Designing a minibinder for a YCII-related protein

The target was a YCII-related domain-containing protein from Micrococcales, and the binder was a helical protein of 92 residues.

Target sequence: MALFAVQYTYTDDADLVATFRPEHREFLSALHAEGTLLLSGPLGGTPGGLLVLTAESDAAALAALDADPFLRESVIVDRVAREWTVVIGEVPGA

Starting design: SKREAYQIVREYKKENPELSAMVKALAEYDPEVLKEFYQTAGLLGKEDVKEMLEEQLELAKKFKEGMSEEEAYEKFKEILEKYKKKAEEENQ

The two are predicted to dock like this:
Amino acid sequence: MALFAVQYTYTDDADLVATFRPEHREFLSALHAEGTLLLSGPLGGTPGGLLVLTAESDAAALAALDADPFLRESVIVDRVAREWTVVIGEVPGA
Amino acid sequence: SKREAYQIVREYKKENPELSAMVKALAEYDPEVLKEFYQTAGLLGKEDVKEMLEEQLELAKKFKEGMSEEEAYEKFKEILEKYKKKAEEENQ
């Protein structure tokens, strides 16, 4: 198990994002409660999000997020997972 | 498909600022209207989505010219109900 940073890029249709944000946040809250998702939040600038989770690989990190309503509703237009190593500081639950 | 429908909606709103302005105003009037709008669009084929959006654009022009938010909301909901029923009949 390692930490992965997953970056979402969203549609520029802010109304579509807002429409499904509650379901998206419910999904992420459940994933956080079970310990898989450690951190999540929106990125500034181009609409998007950053997620930090535990997984066995980058493919496994994306698979854990496949049920995200934002993916189902095409809010997410691109996503990428990269292994992330904490050098300074700490991530709670990691 | 839902992705195709949402792409059409996105393009119409970008090309027609009065439509975007009306949708935003109606969402503040009733926050659930955005979900109903996208759910309806997602049930329709591409030509029906365009047809619905053209009716909503004509409404948006009247709204810009001074129609009240209450009347615009009522007419917007009527358009959504029309296309929900059309989608249901076509899926039988």

All structures and binding effects described here were computed, and none was measured.

The starting design sat against a largely acidic surface. On the binder's first helix, Lys2 and Tyr6 met target Glu73, with Lys2 also near the like-charged Arg72. Tyr6 rested on target Leu16, and Arg3 on Ser74. Binder Arg10, Lys13 and Lys14 formed salt bridges with the target's Asp12, Asp13 and Asp15. From the third helix, Leu34, Lys35 and Tyr38 lay along the target helix bearing Asp15, Leu16, Thr19 and Glu23. Each trial mutated the baseline, meaning the best design up to that point.

Trial 1. Variant L34F behaved as an improved binder in the prediction. Leu34 had rested against target Asp15, whereas the larger phenylalanine also reached Thr19, probably covering more of that helix. Binder Lys35 also gained contact with target Phe20, and Tyr38 a hydrogen bond to the Leu16 backbone. L34F joined the baseline.

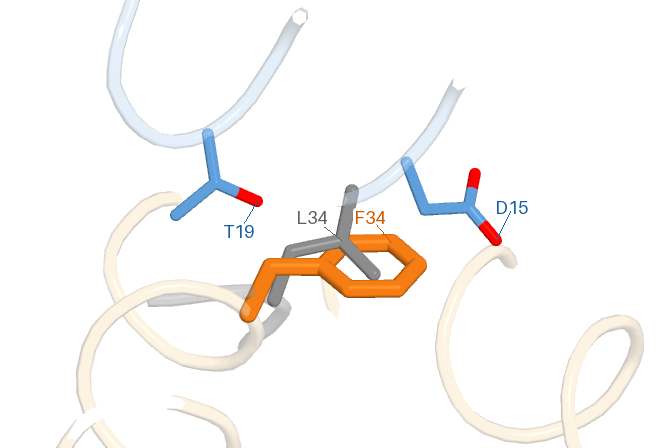
L34F beside target Asp15 and Thr19, with the old side chain in gray, the new in orange and target residues in blue. Only one of the repeated predictions is pictured each time, with dashes for its possible hydrogen bonds; the description keeps to bonds found in a majority of the models.

Trial 2. The S20N mutant looked like a step backward in predicted binding. Ser20, on the binder's second helix, had grazed target Asp15, while asparagine made no lasting contact. So small a difference did not clearly explain the result, and Ser20 stayed.

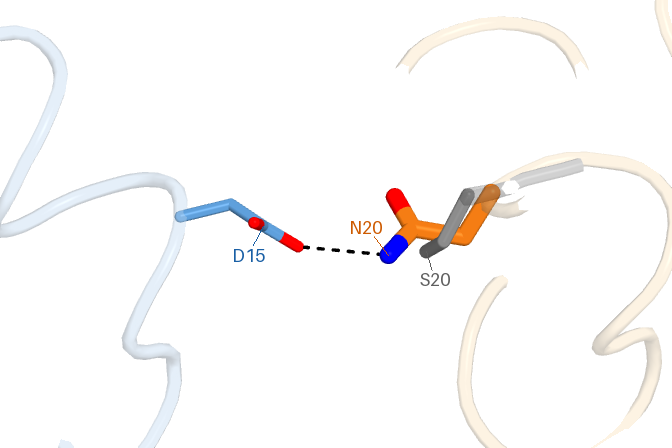
S20N near target Asp15.

Trial 3. Our model suggested that R10N did not appreciably affect recognition of the target. Arginine's salt bridge with target Asp12 gave way to a hydrogen bond, and the asparagine also leaned on Asp13. The new contacts apparently offset the lost charge pair. The baseline was unchanged.

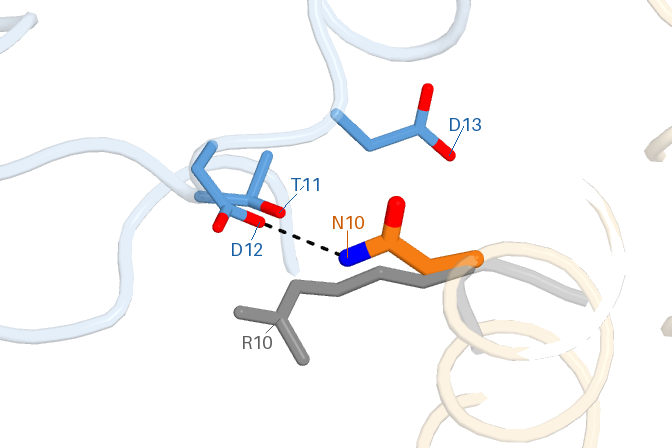
R10N with target Thr11, Asp12 and Asp13.

Trial 4. As a variant of the baseline, Y6R/S20N/K35M was predicted to be a stronger binder. Like tyrosine, Arg6 lay against target Leu16, but it formed a salt bridge with Glu73 and hydrogen-bonded to its backbone. Arginine's long stem and charged tip plausibly suited these neighboring nonpolar and acidic residues. Asn20 now hydrogen-bonded to target Asp15, while Met35 kept lysine's packing on Thr19 and Phe20 without the salt bridge to Glu23. All three mutations were kept, though none could be credited individually.

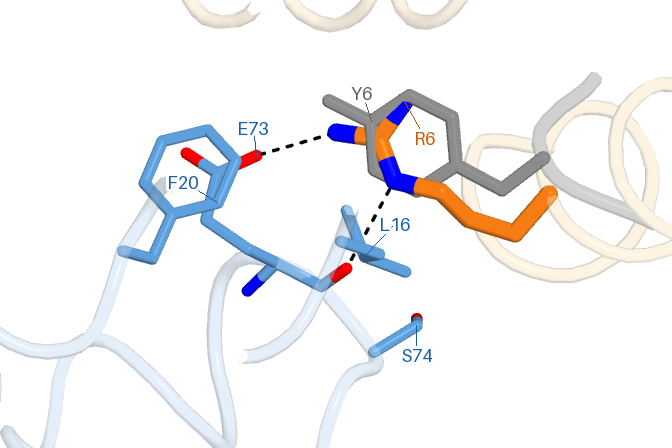
Y6R among target Leu16, Phe20, Glu73 and Ser74.

Trial 5. With K2R, R10N and V33L, the binder was predicted to hold the target more avidly. Arg2 preserved lysine's contacts with target Glu73 and hydrogen-bonded to the Arg72 backbone, where lysine had simply sat near a like charge. Asn10 again engaged target Asp12 and Asp13. Neither valine nor leucine at binder position 33 touched the target steadily. Arg2 offered a plausible explanation but was not tested alone. All three entered the baseline.

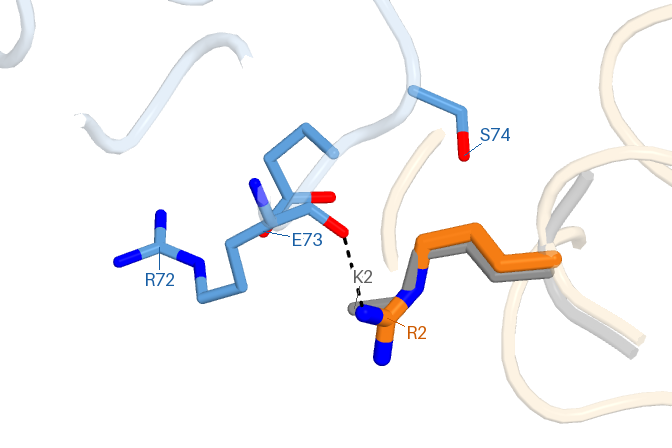
K2R beside target Arg72, Glu73 and Ser74.

Trial 6. Variant M35W behaved as a severely compromised binder in the model. Methionine had fitted against target Thr19 and Phe20, but with tryptophan no reliable complex emerged. The rigid double ring may have been too bulky for a site that accepted flexible lysine and methionine. Met35 was retained.

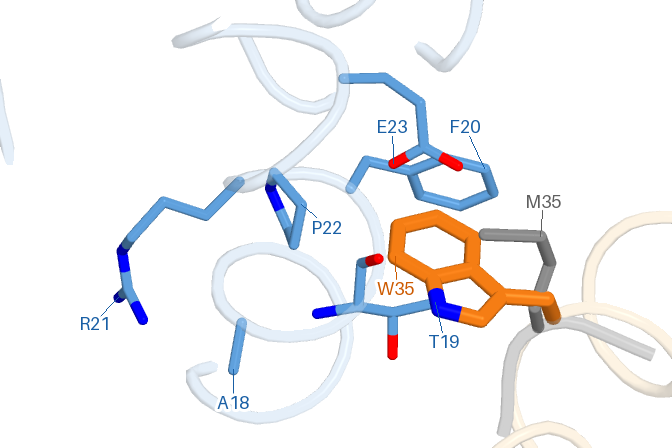
M35W overlaid on the earlier pose, near target Thr19, Phe20 and Glu23.

Trial 7. The R3N/K14R/Y38F mutant looked like a large step backward in predicted binding. Arg3 had only brushed the target, and Lys14 had paired with its Asp12. Tyr38 had packed against target Asp15, Leu16, Thr19 and Phe20 while hydrogen-bonding to Asp13 and the Leu16 backbone. The variant could not be placed with confidence and was dropped. Losing the tyrosine hydroxyl was one possible cause among three.

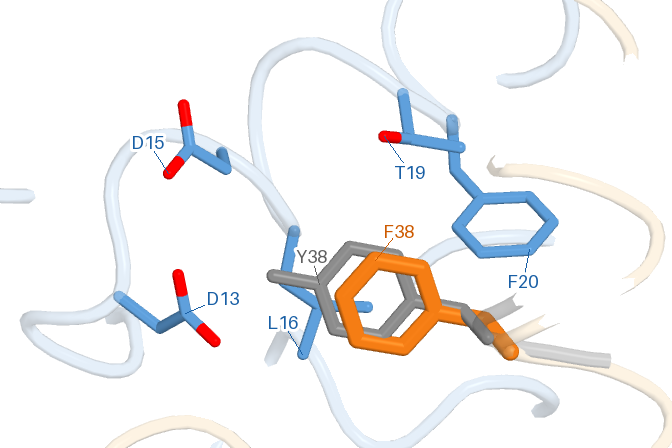
Y38F overlaid on the earlier pose, with target Asp13, Asp15, Leu16, Thr19 and Phe20.

Trial 8. Our model suggested that R6L greatly hindered recognition of the target. Arg6 had spanned target Leu16 and Glu73, and without it the binder found no dependable position. Leucine could not hydrogen-bond to Glu73 as arginine and tyrosine had, so nonpolar packing alone seemed insufficient. Arg6 remained.

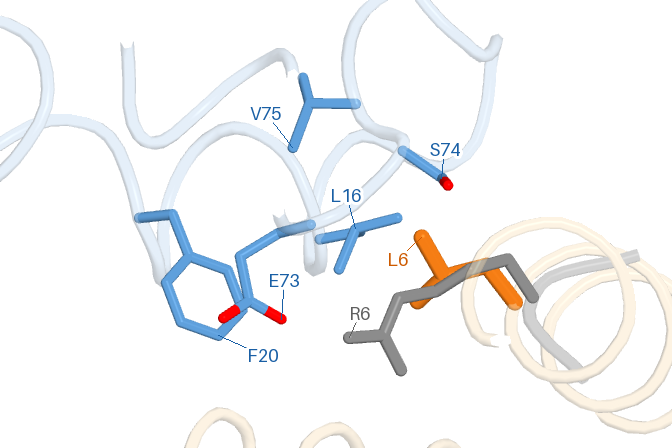
R6L overlaid on the earlier pose, near target Leu16, Phe20 and Glu73.

Trial 9. Relative to the baseline, R2S/R6A/N10Y was a far weaker predicted binder. Both salt bridges to target Glu73 vanished, as short Ser2 only skimmed Ser74, and Ala6 skimmed Leu16 and Ser74. Tyr10 lay on target Asp12 and Asp13 without asparagine's hydrogen bond. The losses spread to the Lys14 bridge with target Asp12, Met35's contact with Thr19 and Tyr38's bond to the Leu16 backbone, suggesting that the whole interface had loosened. Nothing was kept.

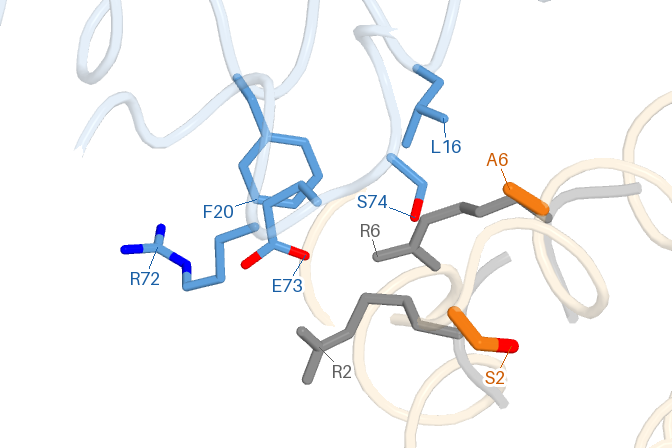
R6A and R2S with target Leu16, Arg72, Glu73 and Ser74.

Trial 10. With N20R, the binder was expected to bind much as before. Asparagine's hydrogen bond to target Asp15 was replaced by packing and a salt bridge. Binder Lys13 and Lys24 already paired with that aspartate, so another positive charge perhaps added little. Asn20 stayed.

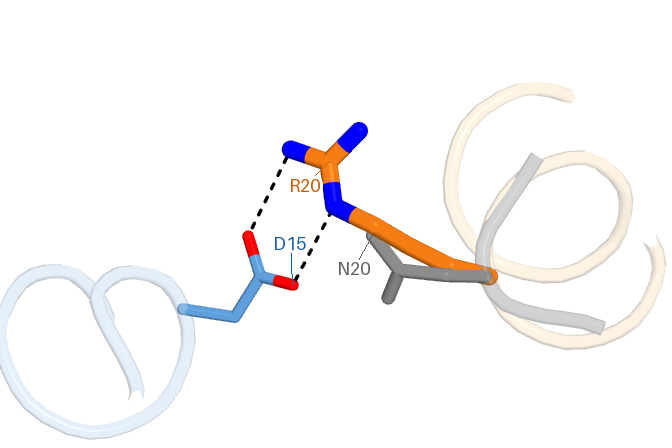
N20R beside target Asp15.

Trial 11. Variant R2N/R6S/Y38F behaved as a badly compromised binder in the prediction. The binder settled in a different pose, with Asn2 hydrogen-bonded to the backbone of target Val77, Phe38 against that same valine, and Ser6 just grazing Thr11, Asp12 and Val77. These contacts apparently could not replace the arginines' hold on Glu73 and the tyrosine's on Asp13 and Leu16. The variant was discarded.

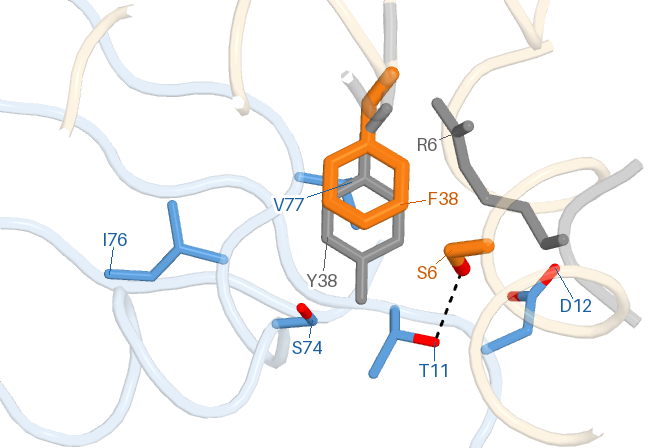
Y38F and R6S, with the old binder overlaid on the new pose, near target Thr11, Asp12 and Val77.

Trial 12. The R3S/N10Q/Y38F mutant looked like a major setback for predicted binding. No trustworthy complex was obtained. Serine shortened the marginal Arg3, glutamine lengthened the side chain bonded to target Asp12, and phenylalanine removed the Tyr38 hydroxyl. Y38F, shared with trials 7 and 11, was the likeliest cause but had not been isolated. The baseline stood.

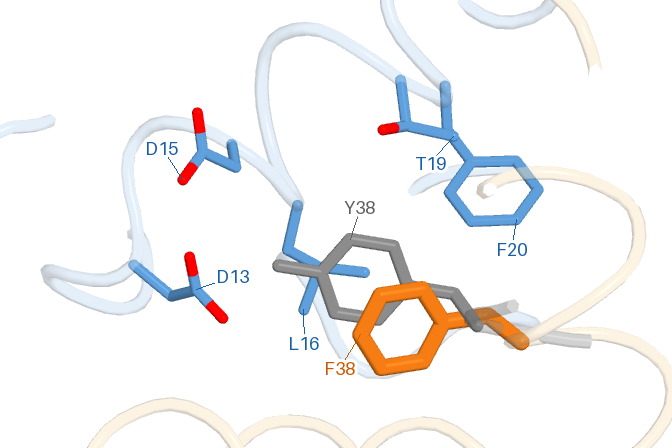
Y38F overlaid on the earlier pose, among target Asp13, Asp15, Leu16, Thr19 and Phe20.

Trial 13. Our model suggested that R6Y, F34L and M35K together strongly hindered recognition. All three restored starting residues. Tyr6 still contacted target Leu16 and hydrogen-bonded to Glu73 but lacked the salt bridge, and Leu34 scarcely reached Asp15 and Thr19. Binder Asn20 lost its bond to Asp15, and Arg2 sat near the positive charge of target Arg72. Lys35 regained its bridge to target Glu23, which evidently did not compensate. The reversions were rejected.

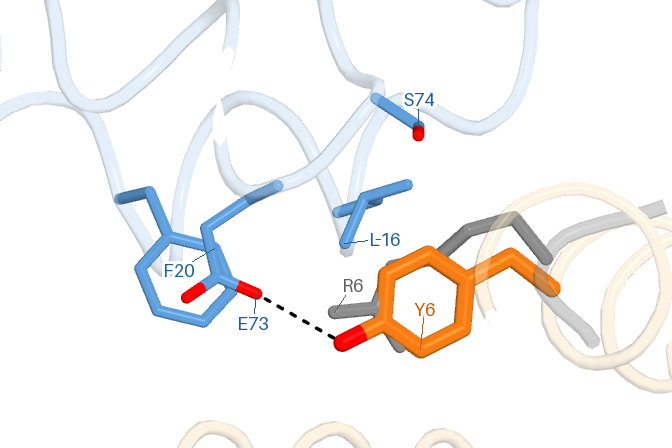
R6Y with target Leu16, Phe20, Glu73 and Ser74.

Trial 14. As a single mutant of the baseline, Y38F was a much weaker binder in the model. Removing one hydroxyl left no convincing pose, although the ring remained. The hydrogen bonds to target Asp13 and the Leu16 backbone therefore probably anchored that ring. This mutation alone could have accounted for trials 7, 11 and 12, leaving its companions' effects unknown. Tyr38 was kept.

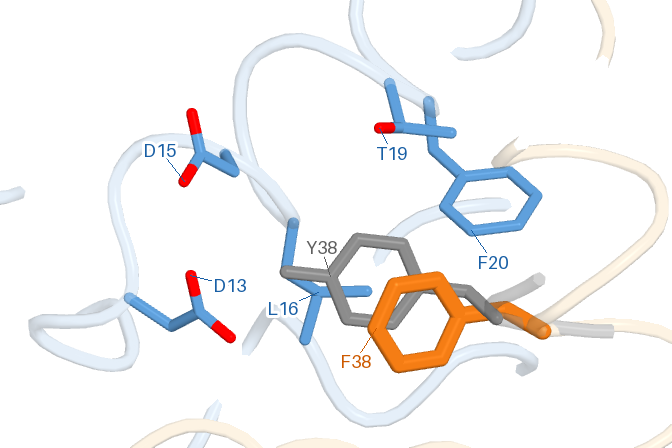
Y38F alone, overlaid on the earlier pose, with target Asp13, Asp15, Leu16, Thr19 and Phe20.

Trial 15. With R2S, R3A and R6K, the binder was predicted to bind far less avidly. Its pose changed, and none of the three new residues kept steady contact with the target. A lone lysine apparently could not preserve the arginines' grip around target Glu73, though lysine at position 6 was never tested by itself. The baseline held.

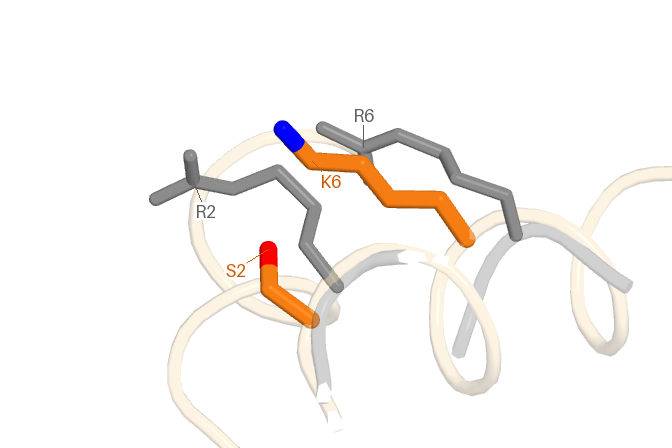
R6K and R2S, with the old binder overlaid on the new pose and no target residue near enough to draw.

Trial 16. Variant R6Y/N20D/M35I behaved as a heavily compromised binder in the calculation, which gave no credible complex. Tyrosine removed the charge that Arg6 had offered target Glu73, Asp20 risked repelling target Asp15, and branched isoleucine may have fitted Thr19 and Phe20 less well than methionine. Their effects could not be separated, and none was adopted.

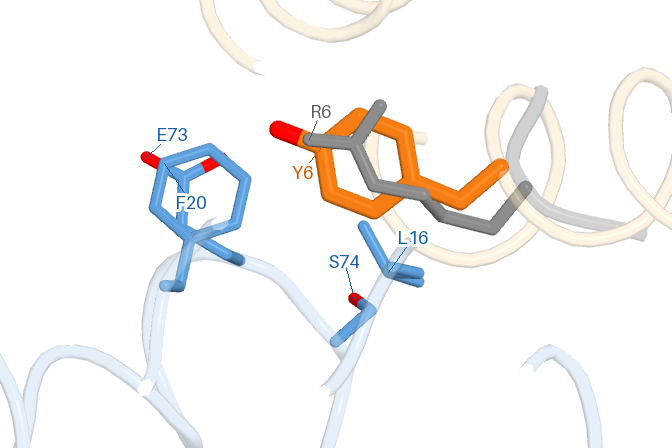
R6Y overlaid on the earlier pose, near target Leu16, Phe20 and Glu73.

The best design overall came from trial 5 and carried K2R, Y6R, R10N, S20N, V33L, L34F and K35M. Its predicted binding was far better than the starting design's, and its interface was modelled with confidence.

Final design: SRREARQIVNEYKKENPELNAMVKALAEYDPELFMEFYQTAGLLGKEDVKEMLEEQLELAKKFKEGMSEEEAYEKFKEILEKYKKKAEEENQ

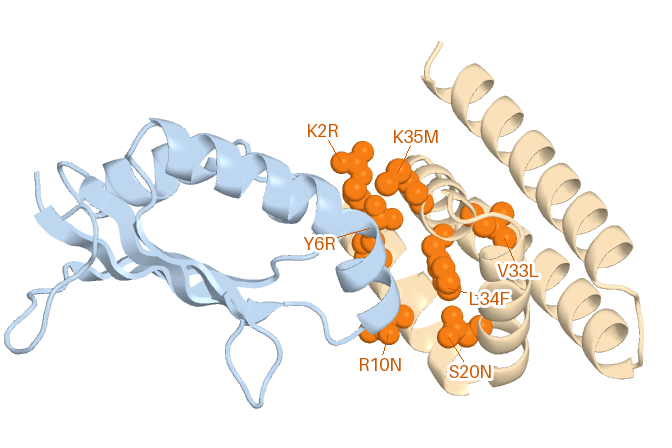
The final complex, with the target in pale blue, the binder in pale orange and side chains that differ from the start as orange spheres.

For this target, the predictions favored two anchors. One was binder Tyr38, packed along the target helix from Asp15 to Phe20 and hydrogen-bonded to Asp13 and the Leu16 backbone. Beside it they favored an aromatic Phe34 against Asp15 and Thr19, and a flexible Met35 against Thr19 and Phe20. The other was Arg6, spanning target Leu16 and Glu73, supported by Arg2, whose separate contribution remained uncertain.

Around the target's Asp12, Asp13 and Asp15, the favored design used Lys13, Lys14 and Lys24 for salt bridges, while positions 10 and 20 accepted either asparagine or arginine. The predictions argued against phenylalanine at 38, tryptophan at 35 and leucine at 6, and, from combined mutations only, against short side chains at 2 and 6 or an acidic residue at 20.